# Nanobody substitutions against a DUF1488 protein

The target is a DUF1488 domain-containing protein from Pseudomonadota.

Target sequence: MIDFPNHSRSYDQTRRAVRFWGHDSAIEASFFISEDALRRIQPNSRADESGFLNAFDRNRDLICAAAARIYVRGSRGSYDLVAANF

Starting nanobody, numbered sequentially along its chain: DVQLVESGGGLVQPGGSLRLSCVASGFNIGYFNVGWVRQAPGKGLEWVSDIRFKGEIYYADSVKGRFAISRDNAKNTLYLQMNRLKPEDTAVYYCARHSNYEGPGSVDDILIAGQGTQVTVSS

Backbone model:
Amino acid sequence: MIDFPNHSRSYDQTRRAVRFWGHDSAIEASFFISEDALRRIQPNSRADESGFLNAFDRNRDLICAAAARIYVRGSRGSYDLVAANF
Amino acid sequence: DVQLVESGGGLVQPGGSLRLSCVASGFNIGYFNVGWVRQAPGKGLEWVSDIRFKGEIYYADSVKGRFAISRDNAKNTLYLQMNRLKPEDTAVYYCARHSNYEGPGSVDDILIAGQGTQVTVSS
């Protein structure tokens, strides 16, 4: 089962997404949640890096649950969460 | 577009029952904290019930044992079954999507609400 004990996250300007990490035993997977997904989740957030990071932080549990839904063990090292996943 | 649409309100005698429905569009209702709030004539918003995205269900003390919240994720629909209605239940009932930041029982964290459906409990 993947979990998300690492609370670190960063904004990726090139991808226009917030990156975070999940752990499945010894395997680490990267997740990117898009700006559009974050706006669907928290429509009143600022449309800049600090606003997207704040939207992520305020909704971390919900976003990690979405990441767990799309995760497939051994399939990929990196996953994208888009608006349609919410 | 993100939208919530309530229905099922009406006029009912004390002791009666109604079932409210709320259809969500533009997001998956099962992935968010959703619930019901109400506004009685001349009063502020009052929290009624929540179902959290992890499935936990909460009720205001004034409705416990009489109201039942549920959802049908396949229909993207939230329900409120209201039994043993009292005149003090008279209000406009709103379906609401809450932020994940506040705990249950808050009206200050509503991000999206519908237009409401009138429930009137009167002889």

All structures and binding effects described here come from computation, not from measurement.

## Around target residues 40 to 44 and F86

Q: Round 1 changes L to S at position 111 of the binder. Claim: the variant and its parent, the best design so far, are predicted to bind about equally. True or false?

A: False; predicted binding is worse, so the starting design remains the parent. Leucine grazes target I41 and N44, while serine grazes I41 and P43. The smaller side chain may give up surface without reaching a hydrogen-bond partner.

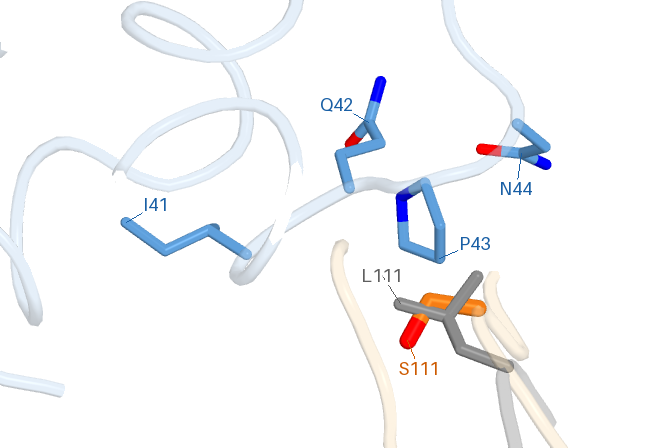
L to S at position 111, with the old side chain gray, the new one orange, and target I41, Q42, P43 and N44 blue. Each close-up shows one of several predicted models, with close polar atoms joined by dashes; the text goes by what most predictions agree on, which may be fewer bonds.

Q: Round 2 combines G to L at position 26, N to W at position 28 and L to Q at position 111. Is the predicted effect beneficial, detrimental or neutral?

A: Strongly detrimental, and the parent stays. In the parent, the G26 backbone hydrogen-bonds to target R40, while N28 rests against target F86 and hydrogen-bonds to its backbone. The variant cannot be placed reliably. Bulky residues may crowd these contacts, but their effect cannot be separated from that of replacing the lightly engaged binder L111.

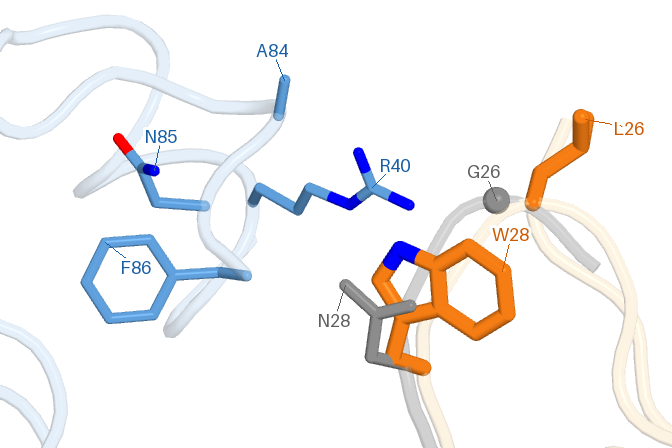
G to L at position 26 and N to W at position 28, beside target R40, A84, N85 and F86.

Q: True or false: in round 3, Y to N at position 31 is expected to cost some binding.

A: True; predicted binding falls, and tyrosine is kept. Its ring lies against target R69, N85 and F86. Asparagine instead hydrogen-bonds to R69 and the N85 backbone, which apparently does not repay the loss of broad aromatic packing.

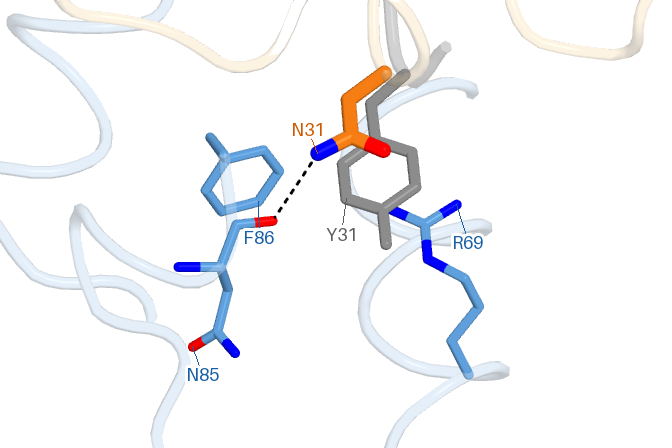
Y to N at position 31, beside target R69, N85 and F86.

Q: Round 4 pairs G to P at position 26 with Y to D at position 31. Claim: predicted binding stays about equal. True or false?

A: False; it is far worse, and both are dropped. No dependable bound structure emerges. Proline may distort the backbone that bonds to target R40, and aspartate removes the ring that covers target R69, N85 and F86.

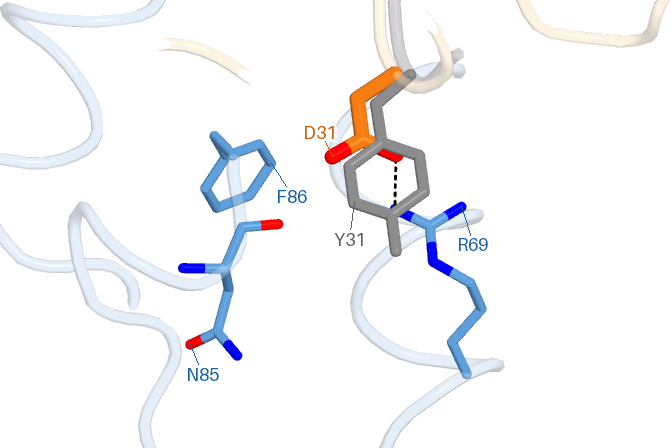
Y to D at position 31, beside target R69, N85 and F86.

Q: Choose a label for the predicted effect of round 5, N to D at position 28: beneficial, detrimental or neutral.

A: Detrimental by a large margin, so asparagine stays. It packs against target F86 and bonds to its backbone, whereas the variant finds no reliable placement. Aspartate has a similar shape, but its side chain cannot donate a hydrogen bond. Because F86 ends the target chain shown, its terminal carboxylate may also repel the new charge.

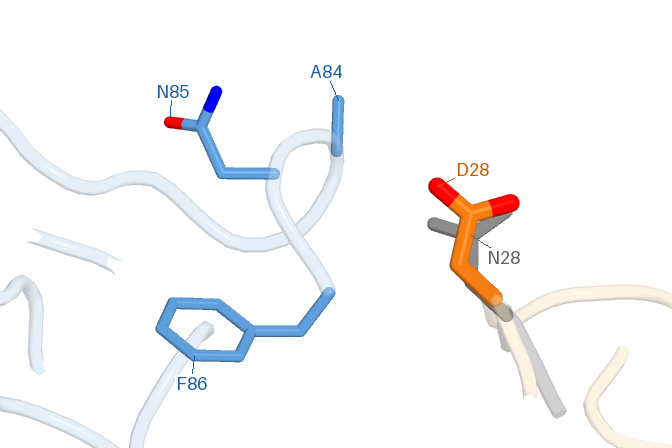
N to D at position 28, beside target A84, N85 and F86.

Q: True or false: in round 6, L to N at position 111 is expected to cost some binding.

A: False; predicted binding improves, and this variant becomes the parent. Leucine only brushes target I41 and N44, while asparagine hydrogen-bonds to target Q42 and the I41 backbone. Its amide seems to have the reach and geometry that serine lacks.

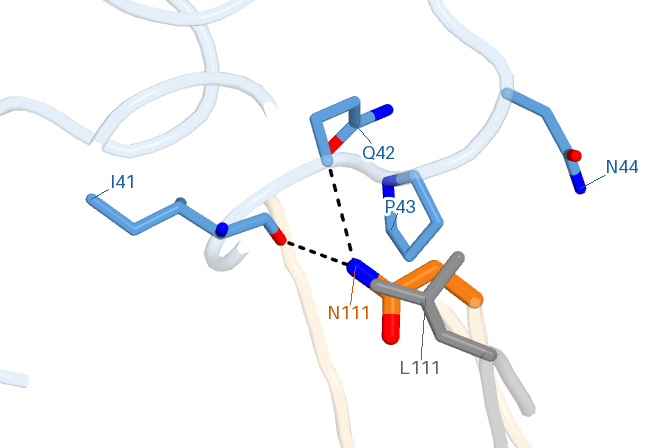
L to N at position 111, beside target I41, Q42, P43 and N44.

## The binder's aromatic patch and nearby loops

Q: Round 7 changes I to L at position 29. Claim: variant and parent are predicted to bind about equally. True or false?

A: True, and the parent is kept. Neither side chain contacts the target consistently, so exchanging these similar hydrophobic residues probably leaves the interface undisturbed.

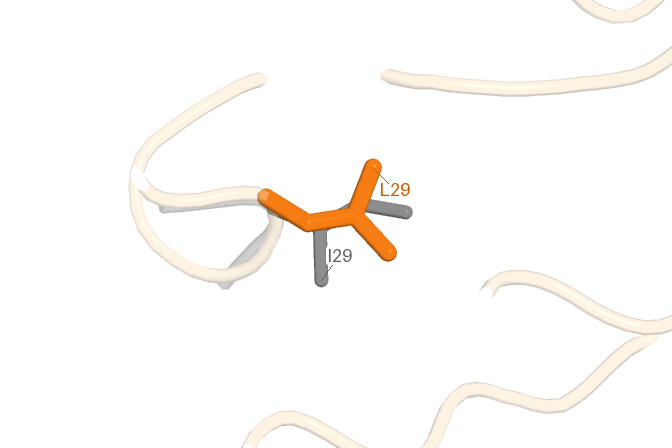
I to L at position 29, with no target residue close enough to draw.

Q: Round 8 brings Y to S at position 31, F to V at position 32 and F to I at position 53. Is the predicted effect beneficial, detrimental or neutral?

A: Heavily detrimental; none is kept. Besides the packing of binder Y31, the parent sets F32 against target I41, L62 and F86, and F53 against target D61, L62 and A65. The variant has no trustworthy placement, plausibly because removing three rings strips away too much packing surface.

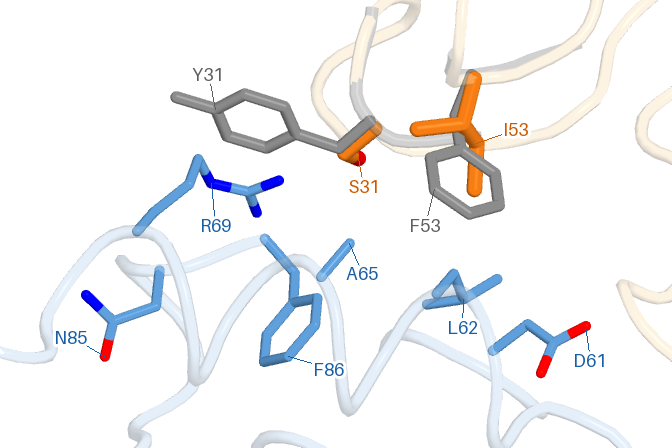
Y to S at position 31 and F to I at position 53, overlaid on the parent's pose beside target D61, L62, A65, R69, N85 and F86.

Q: True or false: in round 9, G to P at position 103 lowers predicted binding.

A: True, so glycine stays. Neither residue holds a steady contact with the target, so contacts do not explain the loss. Proline may restrict the shape of the loop.

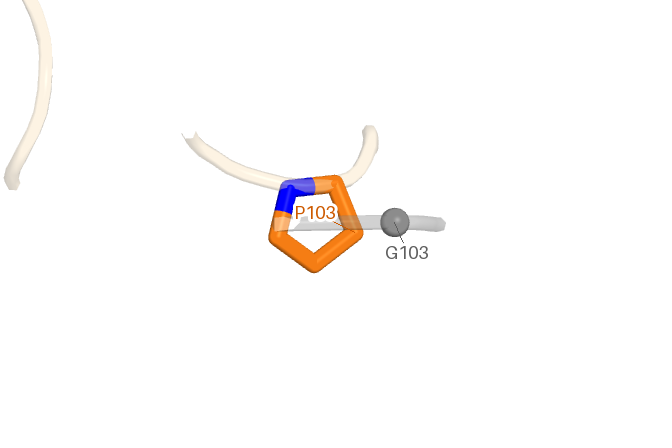
G to P at position 103, with no target residue within drawing range.

Q: Round 10 makes G to Y at position 26, F to Y at position 32 and N to T at position 111. Claim: predicted binding roughly matches the parent's. True or false?

A: False; it is much worse, and the parent stands. The variant's position on the target is uncertain. A ring at 26 could disturb the bond to target R40, a hydroxyl at 32 could sit poorly among nonpolar target I41, L62 and F86, and threonine could lose the bonds to target I41 and Q42. No single cause is isolated.

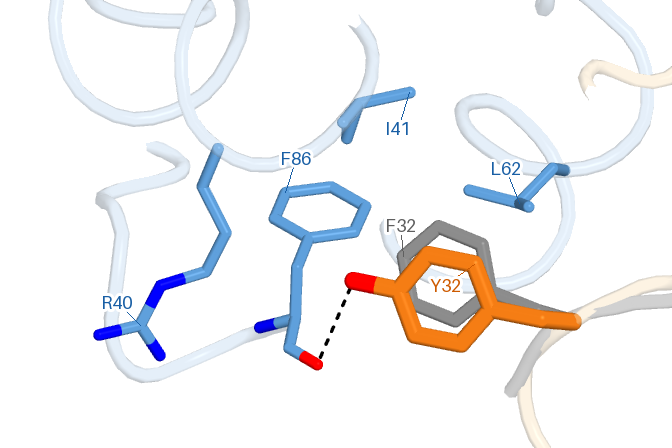
F to Y at position 32, beside target R40, I41, L62 and F86.

Q: Round 11 joins Y to L at position 31, F to W at position 53 and N to D at position 111. Which label fits the prediction: beneficial, detrimental or neutral?

A: Severely detrimental, and all are discarded. No reliable complex is modelled. Leucine removes the ring beside target R69 and F86, tryptophan enlarges the one beside target L62, and aspartate loses the side-chain donor for the target I41 backbone. Any of these could contribute.

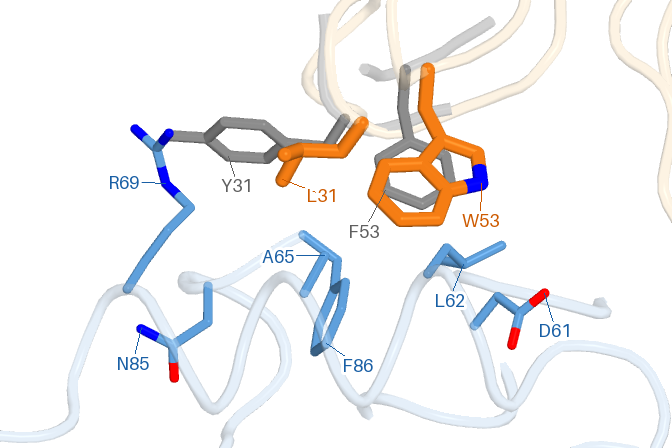
Y to L at position 31 and F to W at position 53, beside target D61, L62, A65, R69, N85 and F86.

## Around target residues 58 to 65

Q: Round 12 combines I to L at position 29, E to K at position 56 and N to D at position 100. True or false: some predicted binding is lost.

A: False; predicted binding rises, and all three enter the parent. Binder positions 29 and 56 have no steady target contact before or after. Where N100 only leans on target R58, D100 forms a backbone-to-backbone hydrogen bond with it, packs against target N59 and D61, and bonds to the backbone of R60, D61 and L62. Binder S99 also gains a hydrogen bond to target Q42.

A carboxylate suits backbone NH groups, which may outweigh the like charge of target D61 nearby. D100 is a plausible contributor, but it is not tested alone.

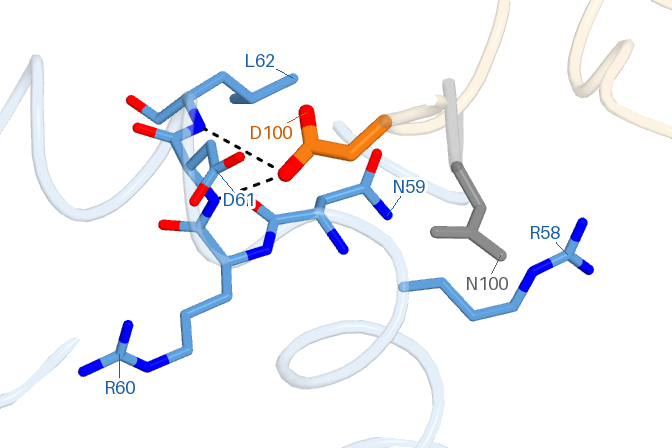
N to D at position 100, beside target R58, N59, R60, D61 and L62.

Q: Round 13 changes F to K at position 53. Claim: predicted binding is about unchanged. True or false?

A: False; it drops sharply, and phenylalanine stays. The ring covers target D61, L62 and A65, while the lysine variant cannot be positioned with confidence. Any attraction to D61 apparently fails to replace that largely nonpolar packing.

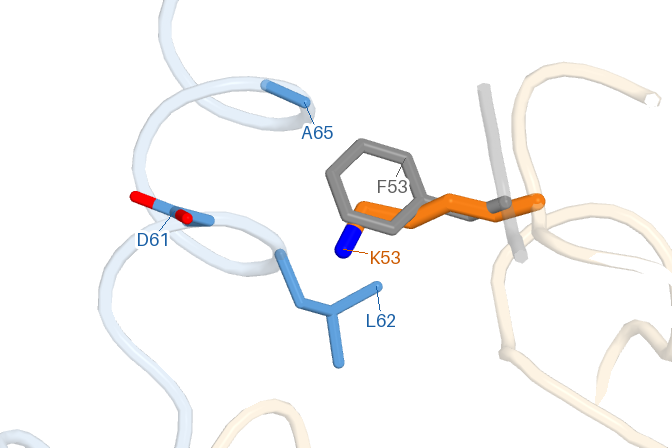
F to K at position 53, beside target D61, L62 and A65.

Q: Round 14 pairs V to I at position 34 with Y to G at position 101. Is the predicted effect beneficial, detrimental or neutral?

A: Beneficial, and both are carried forward. Neither residue at 34 steadily contacts the target. Binder Y101, which meets target R58 in the starting design, has no lasting contact in this parent. G101 just grazes R58, and binder D100 gains packing against target L62. Glycine may let the loop settle, or isoleucine may adjust the binder's core.

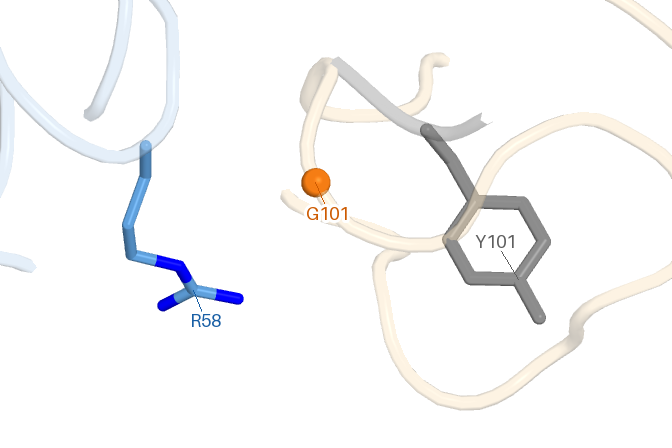
Y to G at position 101, beside target R58.

Q: Round 15 makes D to K at position 100, I to P at position 110 and N to F at position 111. True or false: this costs predicted binding.

A: True, a great deal, so the parent stays. K100 loses aspartate's hold on target R58, N59, D61 and L62, and P110 loses a faint contact with target N44. F111 lies against target A26 instead of bonding to I41. The whole binder shifts: its F27 stops packing against target R40, and its N28 loses packing and a hydrogen bond at target F86. Changes in one loop can thus cost contacts in another.

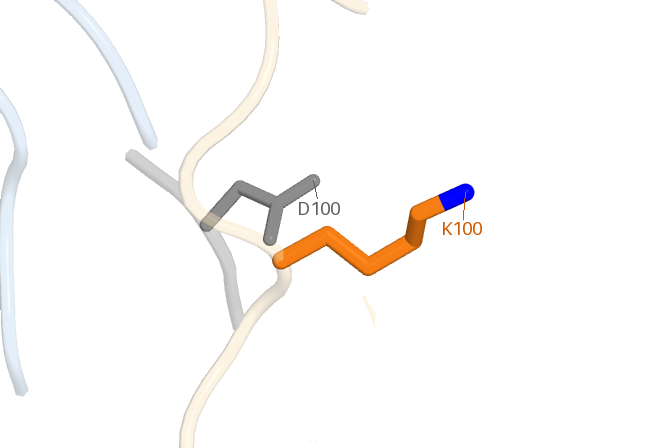
D to K at position 100, with the parent overlaid on the new pose and no target residue near enough to draw.

Q: Round 16 brings Y to D at position 31, D to Q at position 100 and D to E at position 108. Claim: variant and parent are expected to bind about equally. True or false?

A: False; predicted binding is far weaker, and none is kept. No dependable arrangement is found. Losing the ring against target F86 and the carboxylate at the target D61 and L62 backbone could both matter. Binder D108 only skims target R58, but its substitution cannot be ruled out.

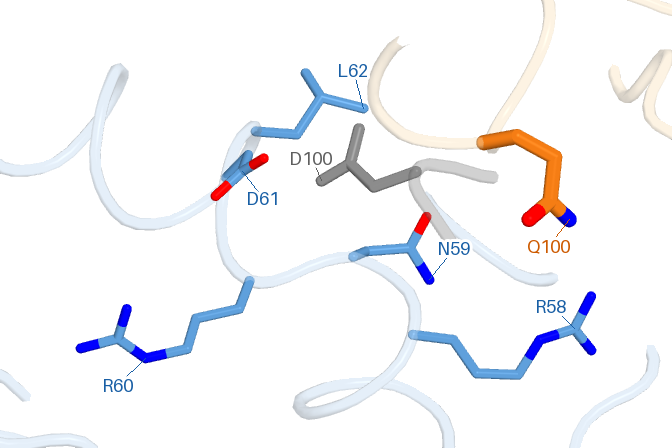
D to Q at position 100, beside target R58, N59, R60, D61 and L62.

Q: Round 17 combines G to Y at position 101, G to S at position 103 and N to D at position 111. Label the predicted effect: beneficial, detrimental or neutral.

A: Strongly detrimental, and the parent stands. Y101 turns a light touch on target R58 into packing and a backbone hydrogen bond, while position 103 still has no steady contact. However, D111 loses the bond to the target I41 backbone and merely brushes I41 and N44. Binder S99 loses its bond to target Q42, and binder D100 its packing against target L62. These losses seem to outweigh the local gain.

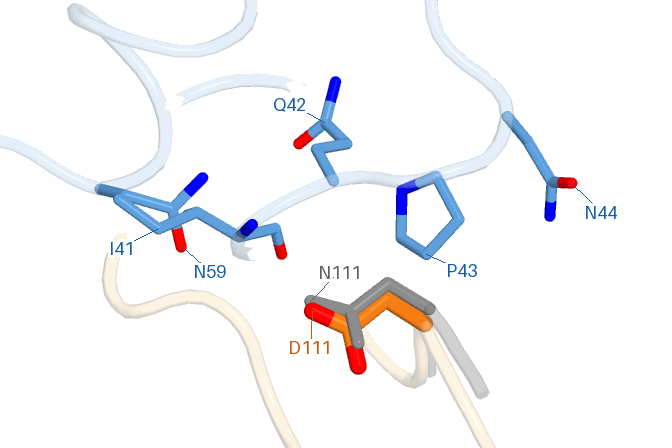
N to D at position 111, beside target I41, Q42, P43, N44 and N59.

Q: True or false: in round 18, K to S at position 54 is expected to cost some binding.

A: False; predicted binding is about the same, and the parent is kept. Neither residue engages the target steadily, although the neighboring binder F53 does.

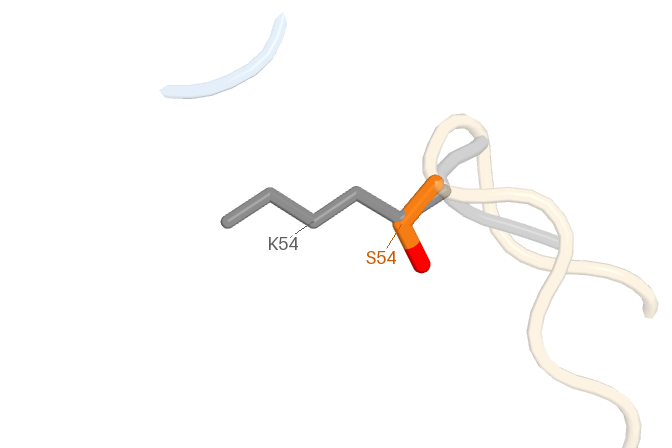
K to S at position 54, with no target residue close enough to show.

## The whole interface

The best design comes from round 14 and is predicted to bind far better than the start. It carries I to L at position 29, V to I at 34, E to K at 56, N to D at 100, Y to G at 101 and L to N at 111.

Final sequence: DVQLVESGGGLVQPGGSLRLSCVASGFNLGYFNIGWVRQAPGKGLEWVSDIRFKGKIYYADSVKGRFAISRDNAKNTLYLQMNRLKPEDTAVYYCARHSDGEGPGSVDDINIAGQGTQVTVSS

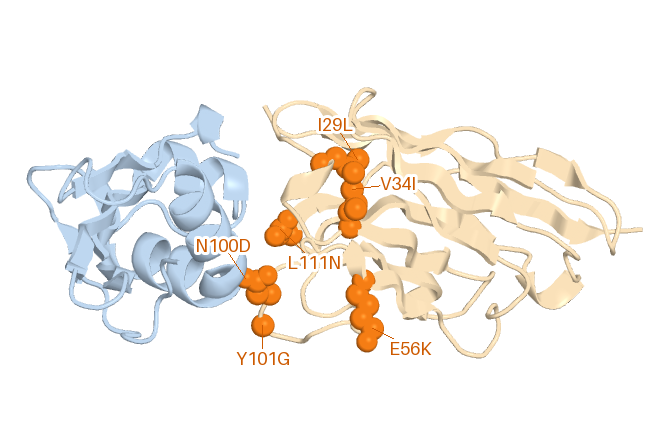
The final complex, with the target pale blue, the binder pale orange and side chains that differ from the start as orange spheres.

The predictions favor aromatic binder residues over the target's helices and chain end: Y31 on target R69, N85 and F86, F32 on target I41, L62 and F86, and F53 on target D61, L62 and A65. They also favor short polar side chains that meet the target's backbone: amides at binder 28 and 111 for target F86 and I41, and aspartate at 100 for target D61 and L62. Binder G26, F27 and R97 hold target R40, while binder S99 reaches target Q42. Support for binder G26, F32, D100 and G101 comes only from combined substitutions, and F27, R97 and S99 are never varied.

The predictions disfavor aspartate at binder position 28, trading the ring at 31 or 53 for a polar side chain, serine at 111 and proline at 103. With less certainty, they also argue against bulk at 26, aspartate at 111 and longer side chains at 100.